The starting design is a 91-residue minibinder that rests two helices against its target, the crossover junction endodeoxyribonuclease RuvC from an unclassified Spirochaetota bacterium. All structures and binding changes described here come from computation rather than measurement.

Target: MASNQKILGIDPGYDIVGWSILNDNFKVENYGVIKTSPGEEFDERLLSIHRGLNNIIEEFKPNCAAVEKVFFQKNVKTAIPVAKAVGVILLTLKLKGIVYTEYSPTEIKHSVTGYGRATKDQIYFMMKKLLKLDSIEGPDDAADALAIAICHQISGKNLSLK

Starting design: SDSELDEDGKTRAERRRERRELRKELRENKKSVREVIRSKKEKRREARALKKSTGDSATKEELKKKIRQLSIIIKVMKELLKELKARLKAL

Predicted structure:
């Protein structure tokens, strides 16, 4: 049976989480960000991410998710809060029964443009054309979440074909 | 002269090197996009052949959806290729 795909794209973060909802044929339903308050305690900020993502899932009812892999190098102090936020995001997806796929930044760029070293301008060119948009509104995190969702739709991992 | 600095602090020699590097990058990007188009066309041919050979209506519908998605991707990739060609020509 053919299924209609509704992809939740997620650009993970601690201060700001990008999200997008993409239907079949590159049709954007909505996109935006979850922002956490720097004045709140760490665990309250994680709870805000969980609640925000849960509300998005309840409203749009995606049937799969695409999440950008986060890679850490030297800056442990900034990396640890992001890593914990990623854990909350993945737990929330699991609790809602949403199957997810993780993509590296290179995979996302290659999927959208045909090569992994694409510039931001080239990625935006492809995104605007695929999504049939003159502009992409909002913070870069929301645009990144759209690219992540596009990557998943192009990858075709939902088909049972080989 | 080639050693004289422009308003950005770059010599003519530095600007020529930057143009050569950009041309090389754009040519490599064109090659990659052509390869993706070729690969997507191949997958579309395979999906069309499989659609013809399957008796299962659910599988046929999934294949129709994939063929349409591949067609959209191919069209937009051809537009990207055209843009890359135009940027090369303008250099």
């Amino acid at each position: 049976m053919a299924s209609n795909q509704k992809i939740l794209g997620i650009d993970p973060g601690y201060d700001i989480v990008g999200w997008s909802i993409l239907n079949d044929n590159f049709k954007v339903e909505n996109y935006g960000v979850i922002k956490t308050s720097p004045g709140e305690e760490f665990d309250e900020r994680l709870l805000s991410i969980h609640r925000g993502l849960n509300n998005i899932i309840e409203e749009f009812k995606p049937n799969c998710a695409a999440v950008e892999k986060v890679f850490f190098q030297k800056n442990v102090k900034t990396a640890i809060p992001v890593a914990k936020a990623v854990g909350v995001i993945l737990l929330t997806l699991k609790l809602k029964g949403i199957v997810y796929t993780e993509y590296s930044p290179t995979e996302i760029k290659h999927s959208v443009t045909g090569y992994g070293r694409a510039t931001k301008d080239q990625i935006y060119f492809m995104m605007k054309k695929l999504l049939k948009l003159d502009s992409i509104e909002g913070p870069d995190d929301a645009a990144d979440a759209l690219a992540i969702a596009i990557c998943h739709q192009i990858s075709g991992k939902n088909l049972s074909l080989k | 002269s080639d050693s004289e600095l422009d308003e950005d602090g770059k010599t003519r020699a530095e600007r020529r090197r930057e143009r050569r590097e950009l041309r090389k990058e754009l040519r490599e990007n064109k090659k990659s996009v052509r390869e993706v188009i070729r690969s997507k066309k191949e997958k579309r041919r395979e999906a069309r052949a499989l659609k013809k050979s399957t008796g299962d209506s659910a599988t046929k519908e999934e294949l129709k959806k994939k063929i349409r998605q591949l067609s959209i991707i191919i069209k937009v990739m051809k537009e990207l290729l055209k843009e890359l060609k135009a940027r090369l020509k303008a250099l």

The binder's first helix lies against the target loop containing G114 and Y115. Its second runs from the target's chain ends, past F26, to a helical surface formed by T113, F125, M126 and L130. Each mutant is built on the best design so far, the baseline, and compared with it.

The first mutant is S32L+K65N+R68K+L84S. Binder S32 sits against target Y115, and R68 against target N25. K65 hydrogen-bonds to the target's S3 backbone and forms a salt bridge with its D24, while L84 grazes target Y115 and Q122. Computationally, this mutant binds far less favorably than the baseline. It has no reliable pose; losing the salt bridge may contribute, but no substitution can be singled out.

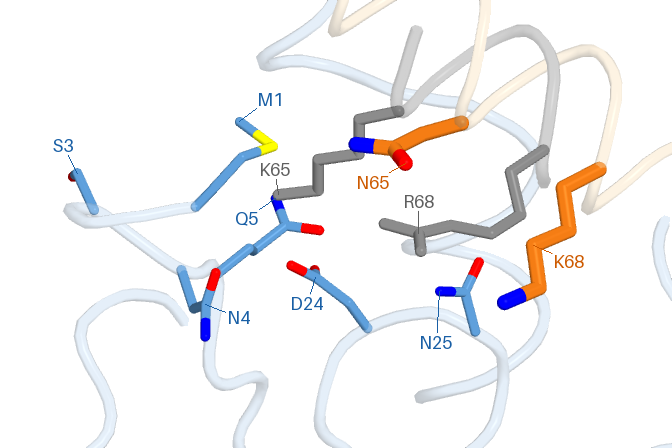
K65N and R68K near target S3, D24 and N25, with old side chains gray, new ones orange and target residues blue. Each close-up shows one of several predicted models, with close polar atoms joined by dashes; the description keeps to bonds found in a majority of the models.

L80F replaces a leucine nestled against target T113, F125 and M126. The predicted effect is stronger binding. The phenylalanine keeps those partners and also reaches target Y115 and Q122, so the larger, flat ring probably fills this largely nonpolar site more completely. L80F joins the baseline.

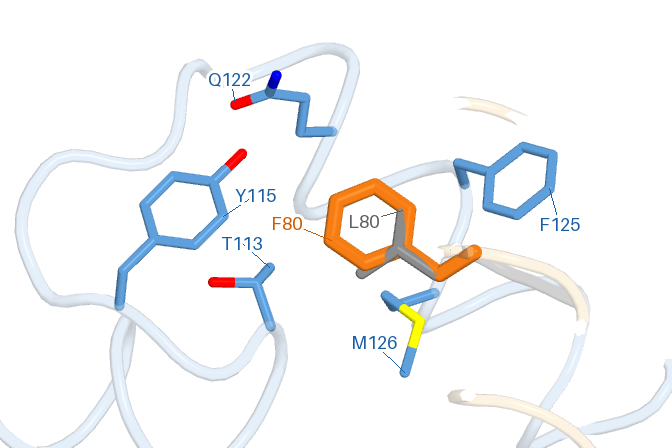
L80F among target T113, Y115, Q122, F125 and M126.

N29D+Q69E turns two amides into acids. Binder N29 hydrogen-bonds to target Y115, while Q69 lies against target F26 and Q153 and bonds to the latter's backbone. If both substitutions are introduced, binding is predicted to weaken sharply. No dependable pose emerges, perhaps because one or both sites tolerate negative charge poorly.

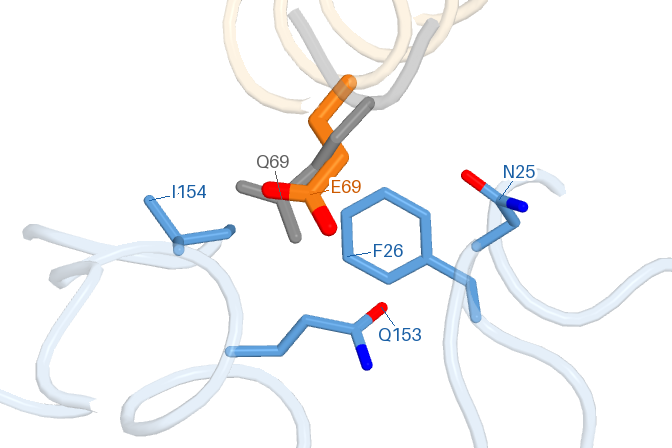
Q69E beside target F26, Q153 and I154.

E25W+K65R+R68D+L84F alters binder E25, which has no steady target contact, along with K65 (bonded to target S3 and D24), R68 (against target N25) and L84 (grazing target Y115 and Q122). In the model, this mutant holds the target far more loosely than the baseline does. Its placement is uncertain, so contacts cannot explain the loss.

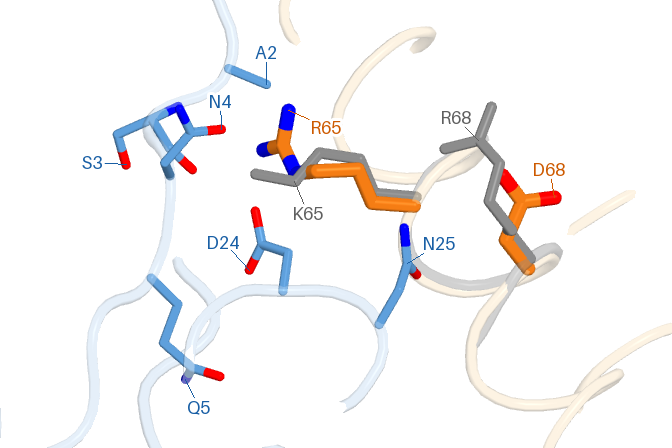
K65R and R68D, laid onto the baseline's pose, near target S3, D24 and N25.

N29Y+I72W puts aromatics in place of binder N29, bonded to target Y115, and I72, which rests on target N25 and F26. The predicted change in binding is a decrease. The tyrosine touches target T113, Y115 and Q122, and the tryptophan meets target F26, L130 and K132, bonding to the L130 backbone. However, the hydrogen bond from position 29 is gone, and binder F80 loses target T113. The added bulk may disturb packing that already works.

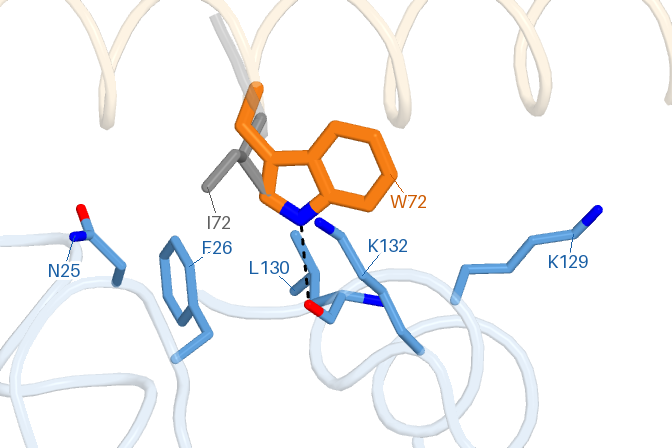
I72W near target F26, L130 and K132.

Q69R+V76A changes binder Q69, against target F26 and Q153, and V76, against target M126, K129 and L130. By computation, the pair binds more favorably than the baseline. Both new residues keep the old partners, while binder K65 gains a hydrogen bond to target N4 and K66 reaches target K162. Arginine may suit the nearby acidic D24 of the target, or alanine may let the helix settle better; their effects cannot be separated. Both are carried forward.

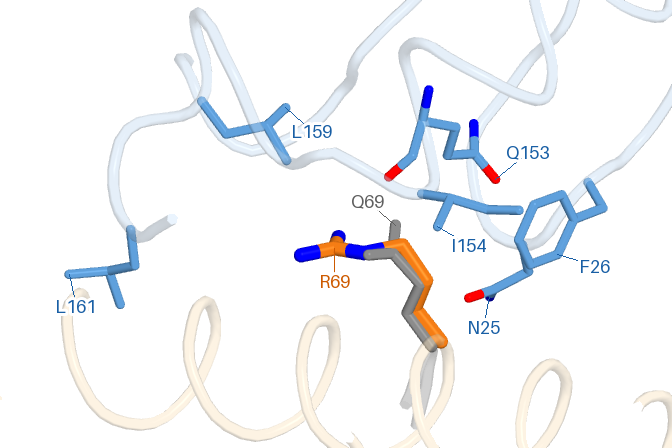
Q69R beside target F26, Q153 and I154.

In E62Q+F80T, binder E62 starts out bonded to the target's S3 backbone and touching its S160 and L161, while F80 occupies the site around target F125 and M126. The expected result is much weaker binding. The glutamine keeps the backbone bond, but the threonine only brushes the target, and binder E83 loses target F125. Removing the ring is the likelier cause, though it is not tested alone here.

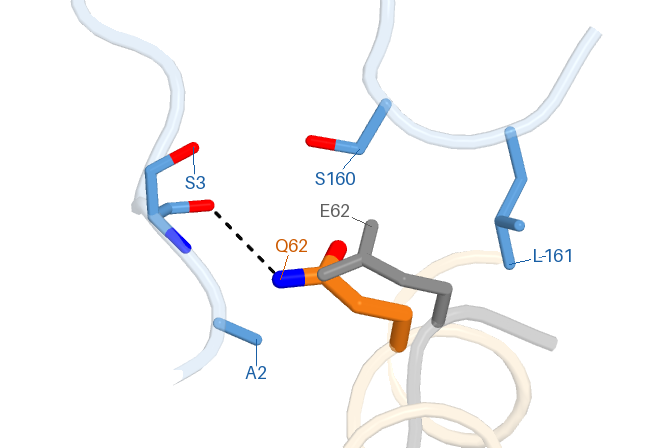
E62Q near target A2, S3, S160 and L161.

L91A shortens the binder's terminal residue, which has no lasting contact with the target. With this substitution, binding is predicted to stay about the same. The alanine makes no steady contact either, and the baseline stands.

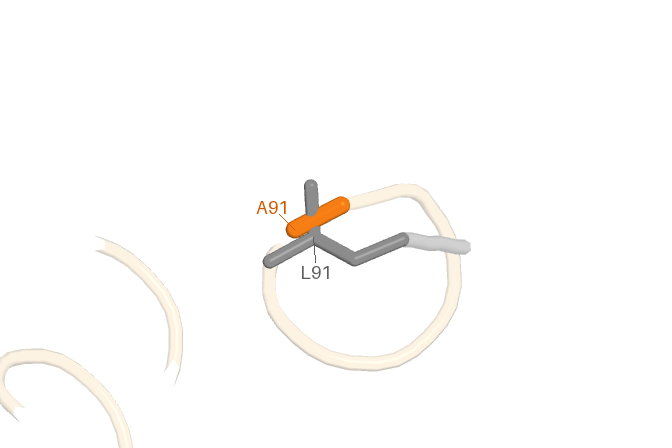
L91A, with no target residue close enough to draw.

E18D+K66E changes binder E18, which has no steady partner, and K66, which touches target K162 and bonds to its backbone. The modelled mutant holds on about as tightly as the baseline. E66 merely skims target N158, while binder E25 and E28 pick up contacts with the target's Y115 loop. The lysine's contacts may be dispensable, or these gains may offset them. Neither substitution is kept.

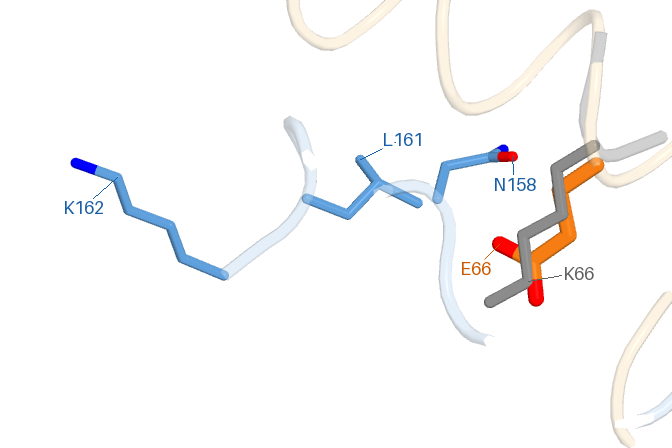
K66E near target N158, L161 and K162.

R68K+I72M swaps binder R68, against target N25, and I72, against target N25 and F26, for similar residues. No appreciable change in binding is predicted. Methionine keeps both of the isoleucine's partners, and lysine only grazes target N25. This patch seems to accept conservative replacements, and the baseline is unchanged.

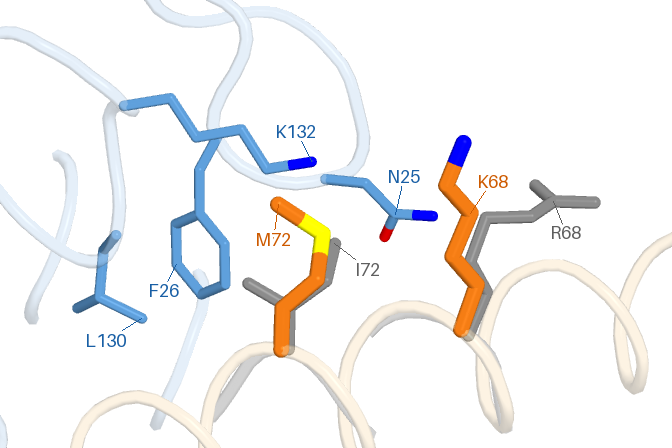
I72M and R68K beside target N25 and F26.

D8N+N29V+R68K+R87Q alters binder D8, which has no steady contact, N29 on target Y115, R68 on target N25, and R87, which brushes target Q122. Computationally, this mutant binds more favorably than the baseline. N8 and Q87 have no steady partners, and K68 stays on target N25. V29 gives up a hydrogen bond but packs against target Y115 and Q122, while binder E25 and E28 now hydrogen-bond to that tyrosine. A compact nonpolar residue may help the first helix seat there, although the valine's role is not isolated. All four substitutions enter the baseline.

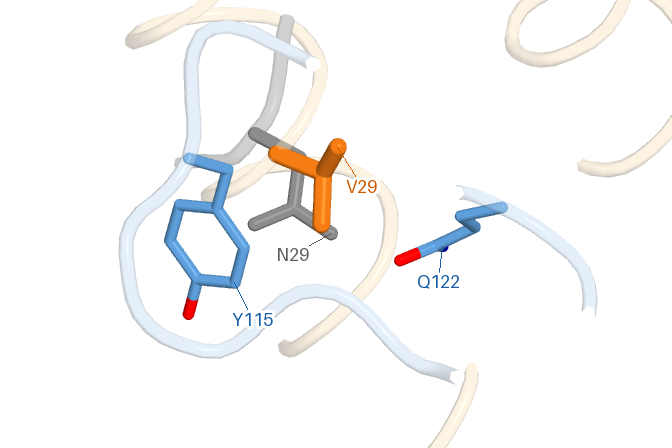
N29V beside target Y115 and Q122.

R69E reverses the charge of an arginine that lies on target F26 and Q153 and bonds to the Q153 backbone. The computed effect is weaker binding. The glutamate loses that bond and the F26 contact, and sits near target D24, where like charges probably repel. Binder E25 and E28 also lose their hydrogen bonds to target Y115. This fits the earlier result with N29D+Q69E.

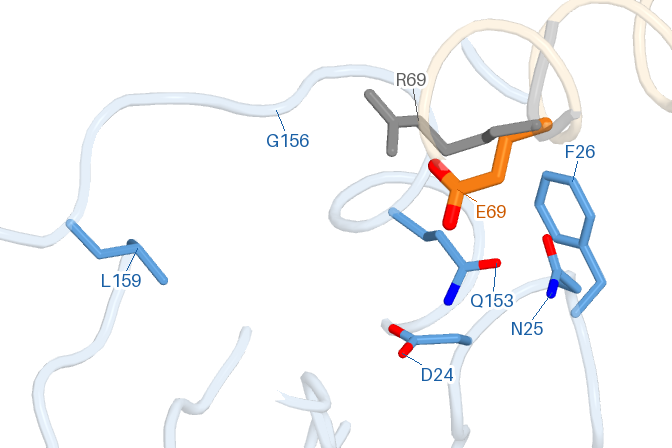
R69E near target D24, F26 and Q153.

I72Y replaces the isoleucine on target N25 and F26. If it is introduced, binding is expected to remain about level. Like the earlier tryptophan, the tyrosine reaches target L130 and K132 and bonds to the L130 backbone. Binder R69 gains a salt bridge to target D24 but leaves F26, and binder K68 and A76 also lose contacts. The gains and losses plausibly cancel, and the isoleucine stays.

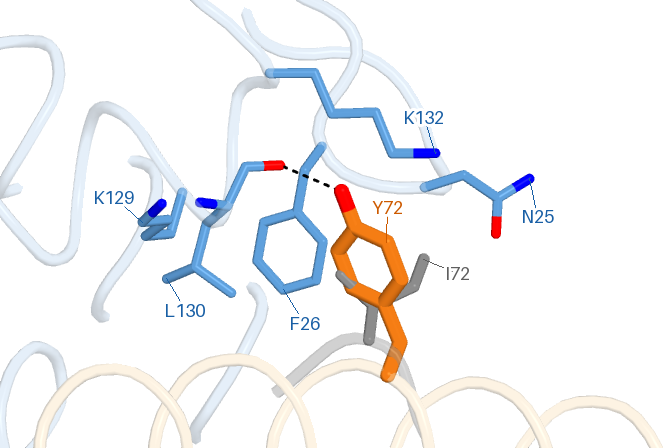
I72Y near target F26, L130 and K132.

M77K+F80I changes binder M77, against target M126, and F80, against target T113, Q122, F125 and M126. Afterward, the binder's predicted grip is far looser than the baseline's. No trustworthy pose is found. Placing a charge on a nonpolar surface and removing the aromatic ring could each be costly.

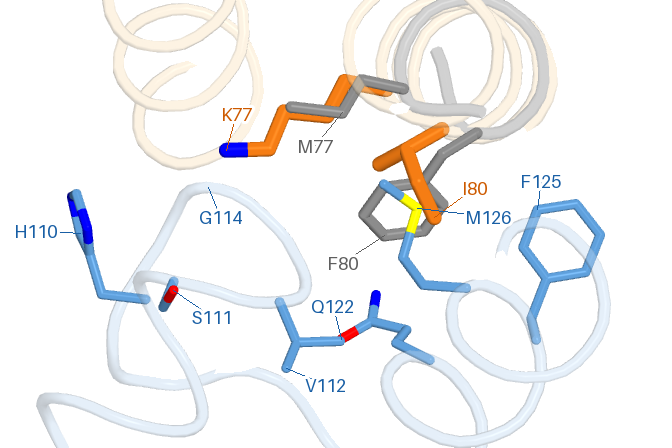
F80I and M77K near target Q122, F125 and M126.

L26N replaces a binder leucine that lightly touches target Q122. The computed change in binding is negligible. The asparagine has no steady partner, suggesting that this position contributes little, and it is not adopted.

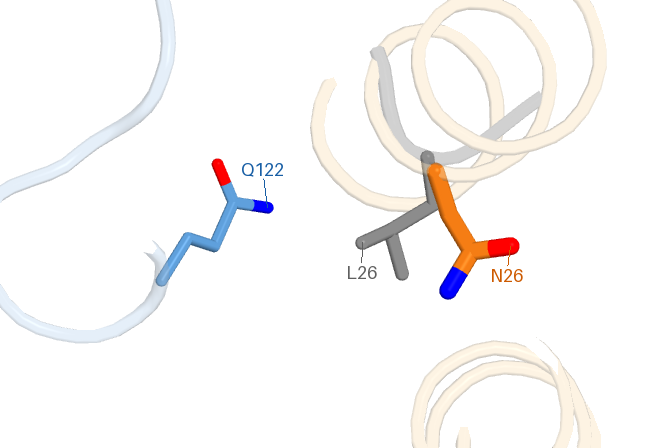
L26N near target Q122.

The best design overall carries D8N+N29V+R68K+Q69R+V76A+L80F+R87Q. It is predicted to bind far better than the start, with a confidently modelled interface.

Final design: SDSELDENGKTRAERRRERRELRKELREVKKSVREVIRSKKEKRREARALKKSTGDSATKEELKKKIKRLSIIIKAMKEFLKELKAQLKAL

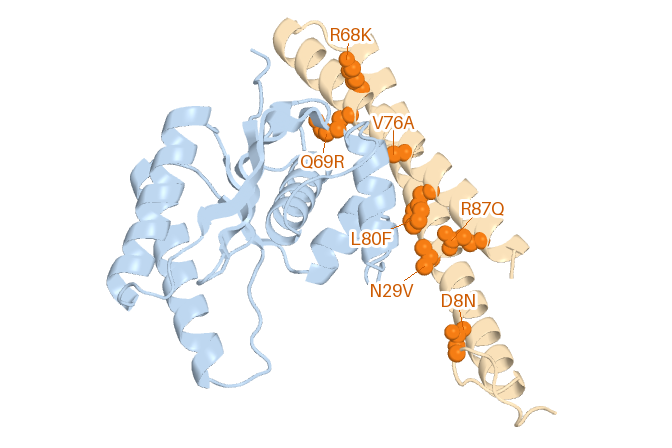
The final complex, with the target pale blue, the binder pale orange and side chains that differ from the start as orange spheres.

The predictions favor phenylalanine at binder position 80, against target T113, Q122, F125 and M126, supported by nonpolar neighbors such as A76 and M77. At position 69 they favor arginine over glutamate, near target D24, F26 and Q153. On the first helix, the favored arrangement has a compact V29 against target Y115, with E25 and E28 supplying hydrogen bonds. Position 72 accepts isoleucine, methionine or tyrosine against target F26, while positions 26, 66 and 91 appear forgiving.

The clearest things to avoid are an acid at 69 and a smaller side chain at 80. Replacing K65, putting a charge at 77, or pairing large aromatics at 29 and 72 also looks risky, though that evidence comes only from combined substitutions.